# Side-chain substitutions in an antibody Fv designed against a Bacteroidales nucleotidyltransferase domain protein

The target was a polymerase beta nucleotidyltransferase domain-containing protein from Bacteroidales.

Target sequence: MYGLTDNELEKLCNLFRKHEEIEQAVLYGSRAKGNFKPFSDIDITLMGDRLTYNTLSSLSDEIDDLLLPYSVDLSIYGKLKNADLLEHIHRMGIPIFSRPSN

Starting Fv, numbered sequentially along each chain: VH: EVQLVESGGGLVQPGRSLRLSCAASGFTGITIQMNWVRQAPGKGLEWVSGIREVGGIPSYADSVQGRFTISRDNGKNSLYLQMNSLRAEDTALYFCAKSGFILGGGPGIDVWGQGTMVTVSS VL: QSELTQPRSVSGSPGQSVTISCTGSSSNIGDDNFVHWYQQHPGKAPKLLISGDSIRPSGVPDRFSGSKSGNTASLTISGLQAEDEADYYCQSYDSSTKTEVFGTGTDVTVL

Computed backbone of the complex, before any changes:
């Protein structure tokens, strides 16, 4: 799914689950559009009021340890400033992880 | 659970103004965009305006561009619609509505208020 | 200003399937924008029924299914029940105007 095996996606979601400040993880870019090449980067923006750059740094290290055949590019949604990127996420973004709110 | 409650509707003469309010309560979840959607009596849904959570960028349907202004007070969890130069065709039930993500889906309008009625008549 | 075209009405007997089409253009549905579906009973606010072309929110029965191809999306109601009698609207995003657009609406009647 999105060029990921079910196992790879579950590994990513398990890492997201460990970080309580992550409320949602949203896929965008070529993998969300379905026009990605093999080994294209995975673009993910994280949502949550308590997210910090320490969260990103820790998560990046943990993802590197998974030894996936592609890079995962992480950002914090609430800190994005690029209008074209925000529009793309708005129209094409696909949440791949959501923390239960109930 | 998020609840949306609209207010400020009423009877008004053409050419006059009204200001609609929407109060959000039941704090949770991520909001992508807040919307106003209207429905004339016996007619379908018409998207009127939206304002993005990040960046606060407003957008408007052609039918209201230049006459209506959407705004938000994040400190009070309120959404507003200033409606100027009202016309008979603006008569409708006005809904406040929230766009959010559904897991595996895109940003749909997942929370709706009950609506506030605006009637523009001589 | 864009709008998405739906049939005015569709009817079926209990237990049958009905399908509602939603046709847009290359600037909305055809630009690979998601299609969402809403159900509205008389006197009530709309309710999100299908998101992201085919995903059912929690609490929506699996007899509701959505699909999309080209400029057209479809909502199918399998095993039609009396409570499915309502108005149904599709909605997408229009990339050229940067606005949300609704379909014209479909009145589903259960015979």
């Amino acid at each position: 799914m999105y060029g990921l095996t079910d196992n790879e996606l579950e590994k990513l979601c398990n890492l997201f689950r460990k970080h309580e400040e992550i409320e949602q993880a949203v896929l965008y870019g070529s993998r969300a559009k379905g026009n990605f090449k093999p080994f294209s980067d995975i673009d993910i923006t994280l949502m949550g009021d308590r997210l910090t750059y320490n969260t990103l740094s820790s998560l990046s290290d943990e993802i590197d340890d998974l030894l996936l055949p592609y890079s995962v590019d992480l950002s914090i949604y609430g800190k994005l400033k690029n209008a074209d990127l925000l529009e793309h996420i708005h129209r094409m973004g696909i949440p791949i992880f959501s923390r239960p709110s109930n | 659970e998020v609840q949306l409650v609209e207010s400020g509707g009423g009877l008004v003469q053409p050419g006059r103004s009204l200001r609609l309010s929407c109060a959000a309560s039941g704090f949770t979840g991520i909001t992508i965009q807040m919307n106003w959607v209207r429905q004339a009596p016996g007619k379908g849904l018409e998207w009127v305006s939206g304002i993005r959570e990040v960046g606060g960028i407003p957008s408007y349907a052609d039918s209201v561009q230049g006459r209506f202004t959407i705004s938000r007070d994040n400190g009070k969890n309120s959404l507003y619609l200033q409606m100027n130069s009202l016309r008979a065709e603006d008569t409708a039930l006005y809904f406040c509505a929230k766009s959010g993500f559904i897991l595996g889906g895109g940003p749909g309008i997942d929370v709706w208020g009950q609506g506030t009625m605006v009637t523009v008549s001589s | 200003q864009s709008e998405l075209t739906q049939p005015r009405s569709v009817s079926g007997s209990p237990g049958q399937s009905v399908t509602i089409s939603c046709t847009g253009s290359s600037s909305n549905i055809g630009d690979d924008n998601f299609v969402h579906w809403y159900q509205q009973h008389p006197g009530k606010a709309p309710k999100l029924l299908i998101s992201g072309d085919s995903i059912r929110p929690s609490g929506v029965p699996d007899r509701f299914s959505g699909s999309k191809s080209g400029n057209t999306a479809s909502l199918t109601i399998s095993g039609l029940q009396a409570e499915d009698e309502a108005d149904y609207y599709c909605q997408s995003y229009d990339s050229s105007t940067k606005t949300e657009v609704f379909g014209t609406g479909t009145d589903v009647t259960v015979l």

All structures and changes in binding came from a model's assessment of each variant's predicted interface, and none was measured.

## The heavy-chain CDR3 loop and its neighbors

The first trial introduced heavy-chain F101L+I102W. F101 had rested against target V26, M47, G93 and P95, while I102 only grazed P95. The result was a large predicted loss. The variant could not be placed reliably on the target. Leucine may have covered the nonpolar patch too poorly, or tryptophan may have been too bulky.

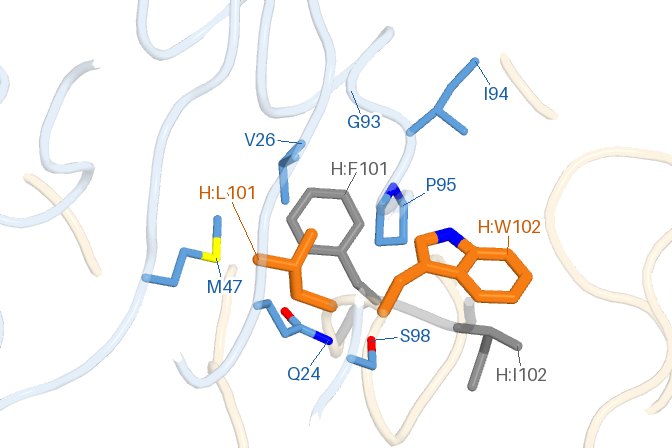
Heavy-chain F101L+I102W overlaid on the parent pose near target V26, M47 and P95, with old side chains in gray, new ones in orange and target residues in blue. The close-ups each come from a single predicted structure, whose polar contacts are dashed; only those that persist from model to model count as bonds in the text.

Heavy-chain G105Y+P107N altered the same loop, where G105 had brushed target G93, I94 and P95, and P107 had brushed target H90 and G93. This pair was computed to be strongly unfavorable. No dependable pose emerged. Because glycine and proline both shape a backbone, the loop's conformation may have been disturbed.

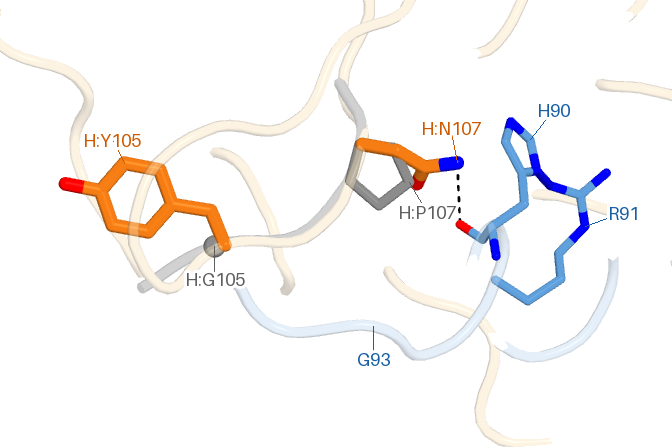
Heavy-chain G105Y+P107N beside target H90, R91 and G93.

In heavy-chain R52F+I102V, the CDR2 arginine had made light contact with target L86, E87 and H90, and the isoleucine with target P95. The substitutions were predicted to be harmless but offered no gain, so they were not kept. F52 lay against E87 and H90, and V102 still only skimmed P95, suggesting some tolerance at both positions.

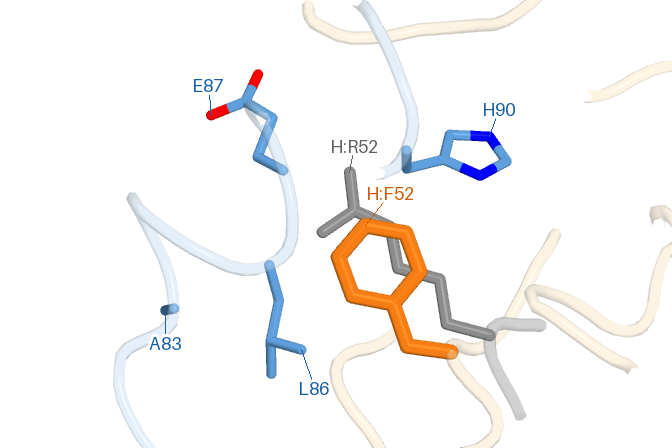
Heavy-chain R52F near target L86, E87 and H90.

The fourth trial combined heavy-chain T28D + light-chain E100D. T28 had no persistent partner on the target, and E100 only just reached target H90. The pair was expected to reduce affinity sharply. The complex could not be modelled with confidence, and such sparse original contacts did not explain why.

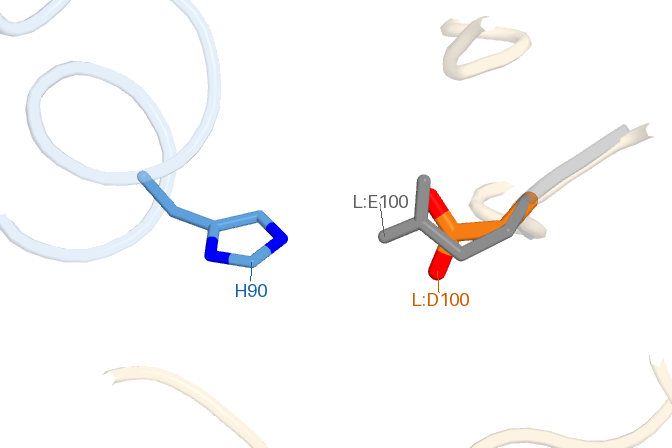
Light-chain E100D overlaid on the parent pose beside target H90.

## The surface around target H90, R91 and P95

Heavy-chain P107F + light-chain S95D replaced a proline in slight contact with target H90 and G93 and a serine at the edge of target R91. The outcome was a predicted gain, and this variant became the parent sequence.

Heavy-chain F107 settled against target V26, H90, G93 and P95. Light-chain D95 formed a salt bridge with target R91, despite lying near the like charge of target E87. Elsewhere, heavy-chain I30 reached target Y77, and heavy-chain F101 exchanged target G93 for Q24 and S98. Broader aromatic packing and the new charge pair were both plausible causes, which this trial could not separate.

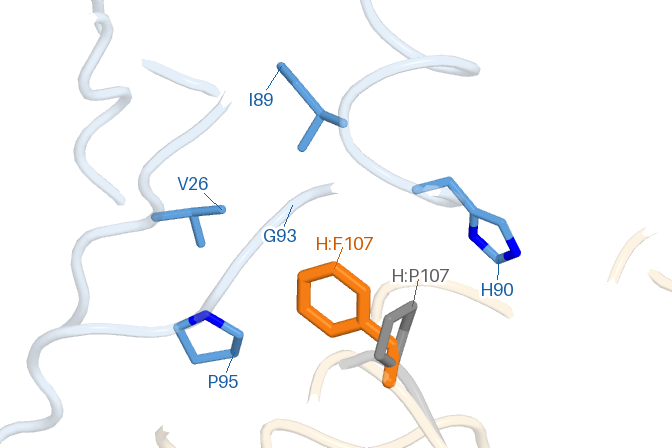
Heavy-chain P107F among target V26, I89, H90, G93 and P95.

Next came heavy-chain G104K + light-chain N33L. G104 had shared a main-chain hydrogen bond with target P95, and N33 had hydrogen-bonded to target R91. The pair was computed to be neutral and was not carried forward. K104 preserved the main-chain bond, which needs no particular side chain. L33 traded its hydrogen bond for contact with target M92, perhaps an even exchange, while heavy-chain L103 drew away from P95.

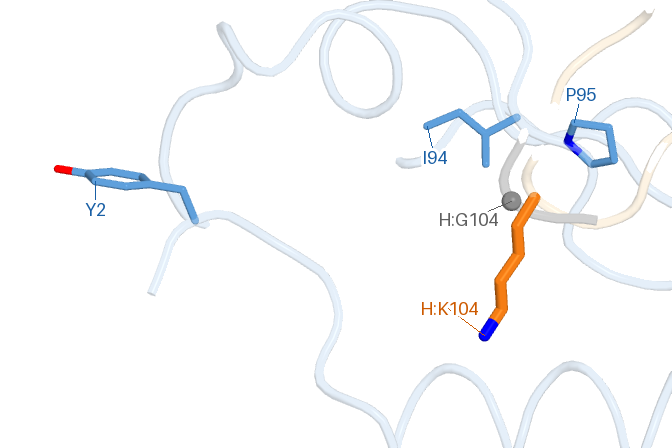
Heavy-chain G104K beside target Y2, I94 and P95.

## Heavy-chain CDR1 and CDR3 near target Y77 and H90

The seventh trial made heavy-chain I32L+I102Y. I32 had leaned on target Y77 and H90, whereas I102 lay at the margin of target P95. These changes were predicted to be very harmful. With no trustworthy pose, the cause remained uncertain. A large aromatic residue at heavy-chain 102 had also featured in the first trial, while valine was tolerated, so excess bulk there was a reasonable suspect.

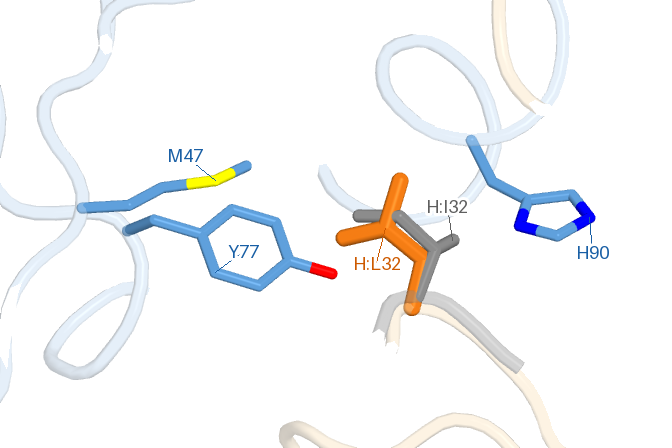
Heavy-chain I32L near target M47, Y77 and H90.

Heavy-chain G29R+F107N changed a glycine without lasting target contact and the phenylalanine that covered target V26, H90, G93 and P95. The combination was expected to hurt. R29 hydrogen-bonded to target S101, and N107 to the side chain and backbone of H90. Among other rearrangements, heavy-chain I30 and I32 both lost target Y77. The added polar bonds apparently did not make up for the lost nonpolar packing.

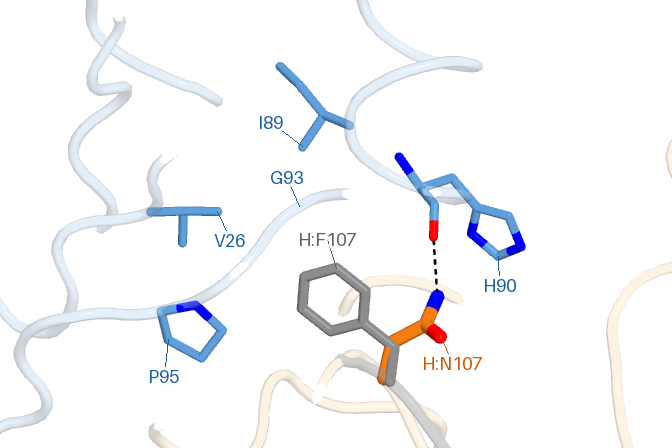
Heavy-chain F107N among target V26, H90, G93 and P95.

In heavy-chain I32V + light-chain K98N, the isoleucine had contacted target Y77 and H90, and the lysine had formed a salt bridge with target E87. A predicted loss followed. V32 only grazed its partners, and N98 no longer engaged the target, although heavy-chain R52 took up a salt bridge with E87. Losing the lysine's charge may have mattered, but its effect could not be told from that of the valine.

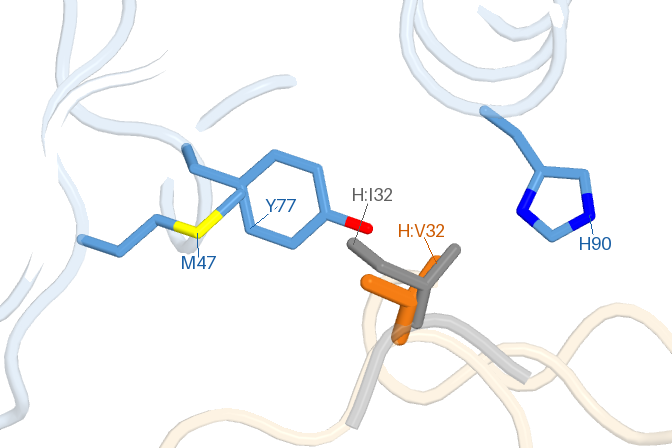
Heavy-chain I32V near target M47, Y77 and H90.

Heavy-chain L103E+F107P replaced the leucine lying along target P95, I96 and F97 and the ring covering target V26, H90, G93 and P95. The pair was computed to be unfavorable. The pose shifted: E103 held no stable contact, the restored proline met target R91, and heavy-chain V54 lost target L86. Both substitutions removed nonpolar packing, and glutamate was probably ill suited to the hydrophobic strand.

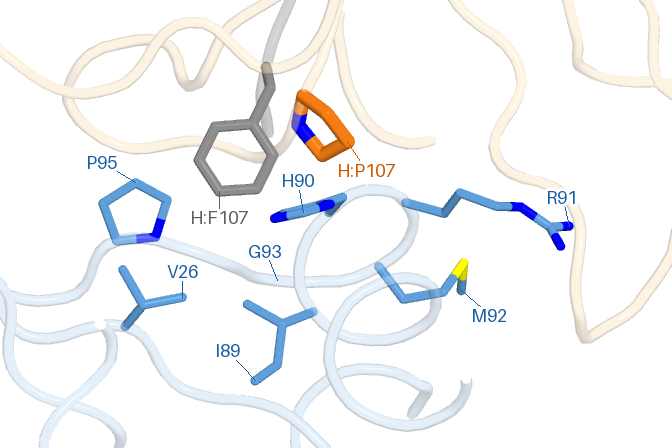
Heavy-chain F107P near target V26, H90, R91 and P95.

The eleventh trial paired heavy-chain I32P + light-chain D53N. I32 had sat against target Y77 and H90, while D53 had no regular target partner. The substitutions were expected to enhance affinity, and both entered the parent sequence.

Neither new residue engaged the target consistently. Instead, heavy-chain R52 gained a salt bridge with target E87, and light-chain D32 gained one with target K33 as well as a backbone hydrogen bond to target R91. Heavy-chain F101 lost target S98, and light-chain N33 lost its bond to R91. The benefit was presumably indirect, perhaps through a stiffer heavy-chain CDR1 or the removal of a negative charge.

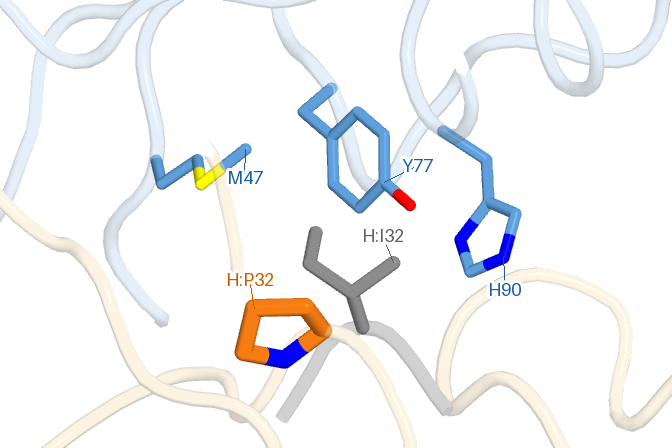
Heavy-chain I32P near target M47, Y77 and H90.

## The CDR3 loops and heavy-chain CDR2

Heavy-chain F101I+G106P altered the phenylalanine that now spanned target Q24, V26, M47 and P95, and a glycine that skimmed target G93 and P95. The predicted loss was large, and no reliable complex was obtained. As in the first trial, an aliphatic residue may have been a poor replacement for the ring, though proline could equally have distorted the loop.

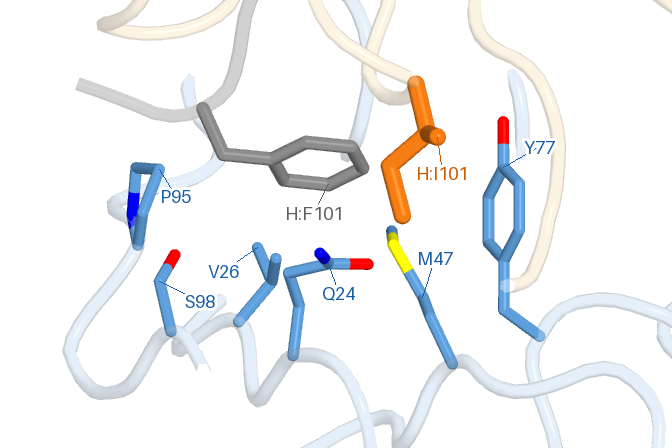
Heavy-chain F101I overlaid on the parent pose near target Q24, V26, M47 and P95.

In heavy-chain P58I + light-chain E100D, the proline had no sustained target contact, and the glutamate had hydrogen-bonded to target H90. This pair was predicted to be helpful and became part of the parent sequence. Neither I58 nor D100 held a contact with the target, so the interface offered no explanation. E100D had also been present in the fourth trial, suggesting that the loss there arose from heavy-chain T28D or from the different sequence background.

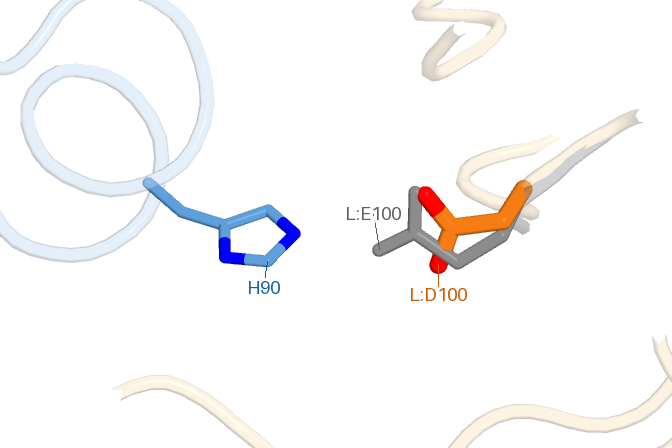
Light-chain E100D beside target H90.

Heavy-chain R52S+F107H followed. R52 had paired with target E87 and rested on target H90, while F107 contacted target V26, I89, H90, G93 and P95. The changes were expected to hurt severely. No credible pose was found. Serine could not supply the salt bridge, and histidine offered a smaller, more polar ring, so either may have contributed.

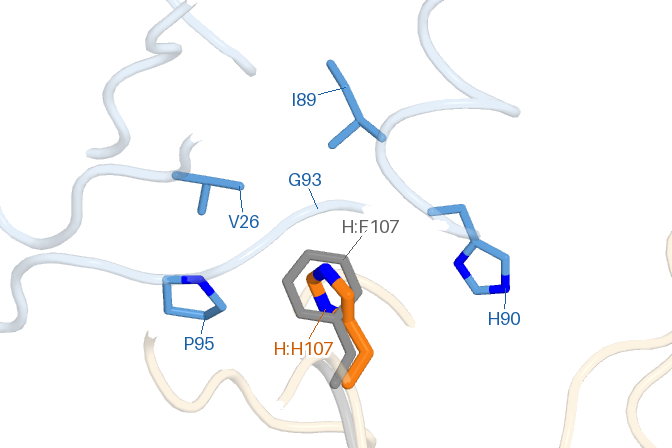
Heavy-chain F107H overlaid on the parent pose among target V26, I89, H90, G93 and P95.

The fifteenth trial, heavy-chain G105F+F107Y, changed a glycine in faint contact with target P95 and the same phenylalanine, seated between target V26, I89, H90, G93 and P95. It was computed to be highly unfavorable, and the binding mode became uncertain. The tyrosine hydroxyl may have suited this largely nonpolar site poorly, but an aromatic residue at heavy-chain 105 had also accompanied the large loss in the second trial.

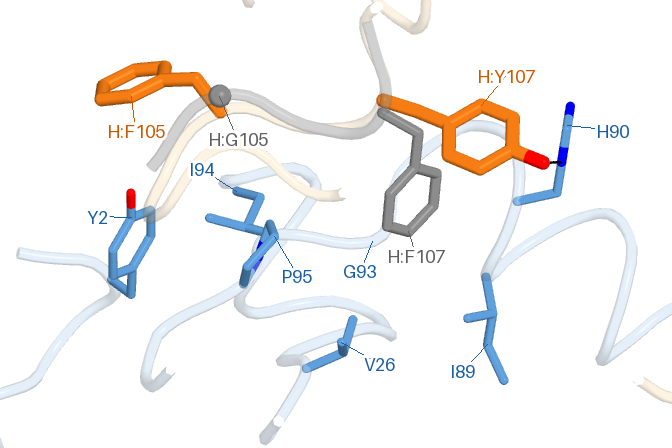
Heavy-chain G105F+F107Y near target Y2, V26, H90, I94 and P95.

Heavy-chain G106L+F107M replaced the glycine bordering target G93 and P95 and again removed the ring from its site between target V26 and H90. The pair was expected to reduce affinity greatly. The model gave no convincing placement. Flexible methionine may not have reproduced the ring's flat packing, or the loop may have required glycine at 106, where proline had also been part of a large loss.

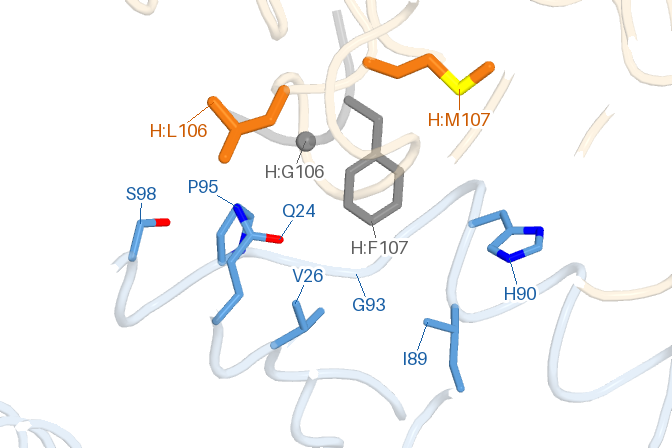
Heavy-chain G106L+F107M near target Q24, V26, H90, G93 and P95.

## The interface as a whole

The best design was that of the thirteenth trial, carrying heavy-chain I32P+P58I+P107F and light-chain D53N+S95D+E100D. It represented a large predicted gain over the starting Fv, and its interface was modelled with confidence.

Final sequence: VH: EVQLVESGGGLVQPGRSLRLSCAASGFTGITPQMNWVRQAPGKGLEWVSGIREVGGIISYADSVQGRFTISRDNGKNSLYLQMNSLRAEDTALYFCAKSGFILGGGFGIDVWGQGTMVTVSS VL: QSELTQPRSVSGSPGQSVTISCTGSSSNIGDDNFVHWYQQHPGKAPKLLISGNSIRPSGVPDRFSGSKSGNTASLTISGLQAEDEADYYCQSYDDSTKTDVFGTGTDVTVL

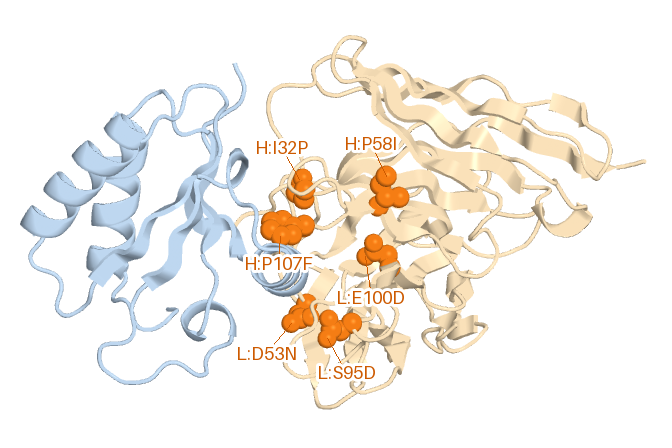
The final complex, with the target in pale blue, the Fv in pale orange and side chains that differ from the start as orange spheres.

The predictions favored a hydrophobic heavy-chain CDR3 laid across the target's strands. Phenylalanine at heavy-chain 101 covered target Q24, V26, M47 and P95, and another at heavy-chain 107 covered target V26, I89, H90, G93 and P95. Heavy-chain L103 met target I96 and F97, while heavy-chain 104 bonded to the backbone of P95 as either glycine or lysine. Nonpolar contacts flanked this core, from heavy-chain I30 and V54 around target Y77 to light-chain F34 on target M92 and I94, although these were never varied.

Along the target helix bearing E87, H90 and R91, the favored design offered complementary charges. Heavy-chain R52 paired with E87 and light-chain D95 with R91, while light-chain Y93 hydrogen-bonded to E87 and lay against H90 and R91. Phenylalanine had also been tolerated at heavy-chain 52 in the starting background, and direct contact from heavy-chain 32 or light-chain 100 appeared dispensable.

The predictions disfavored variants that replaced either of the heavy-chain phenylalanines at 101 and 107, put an acidic residue at heavy-chain 103, placed a large aromatic residue at heavy-chain 102, or gave up heavy-chain G105 or G106. Because every trial changed two residues, each of these preferences remained an inference from paired substitutions.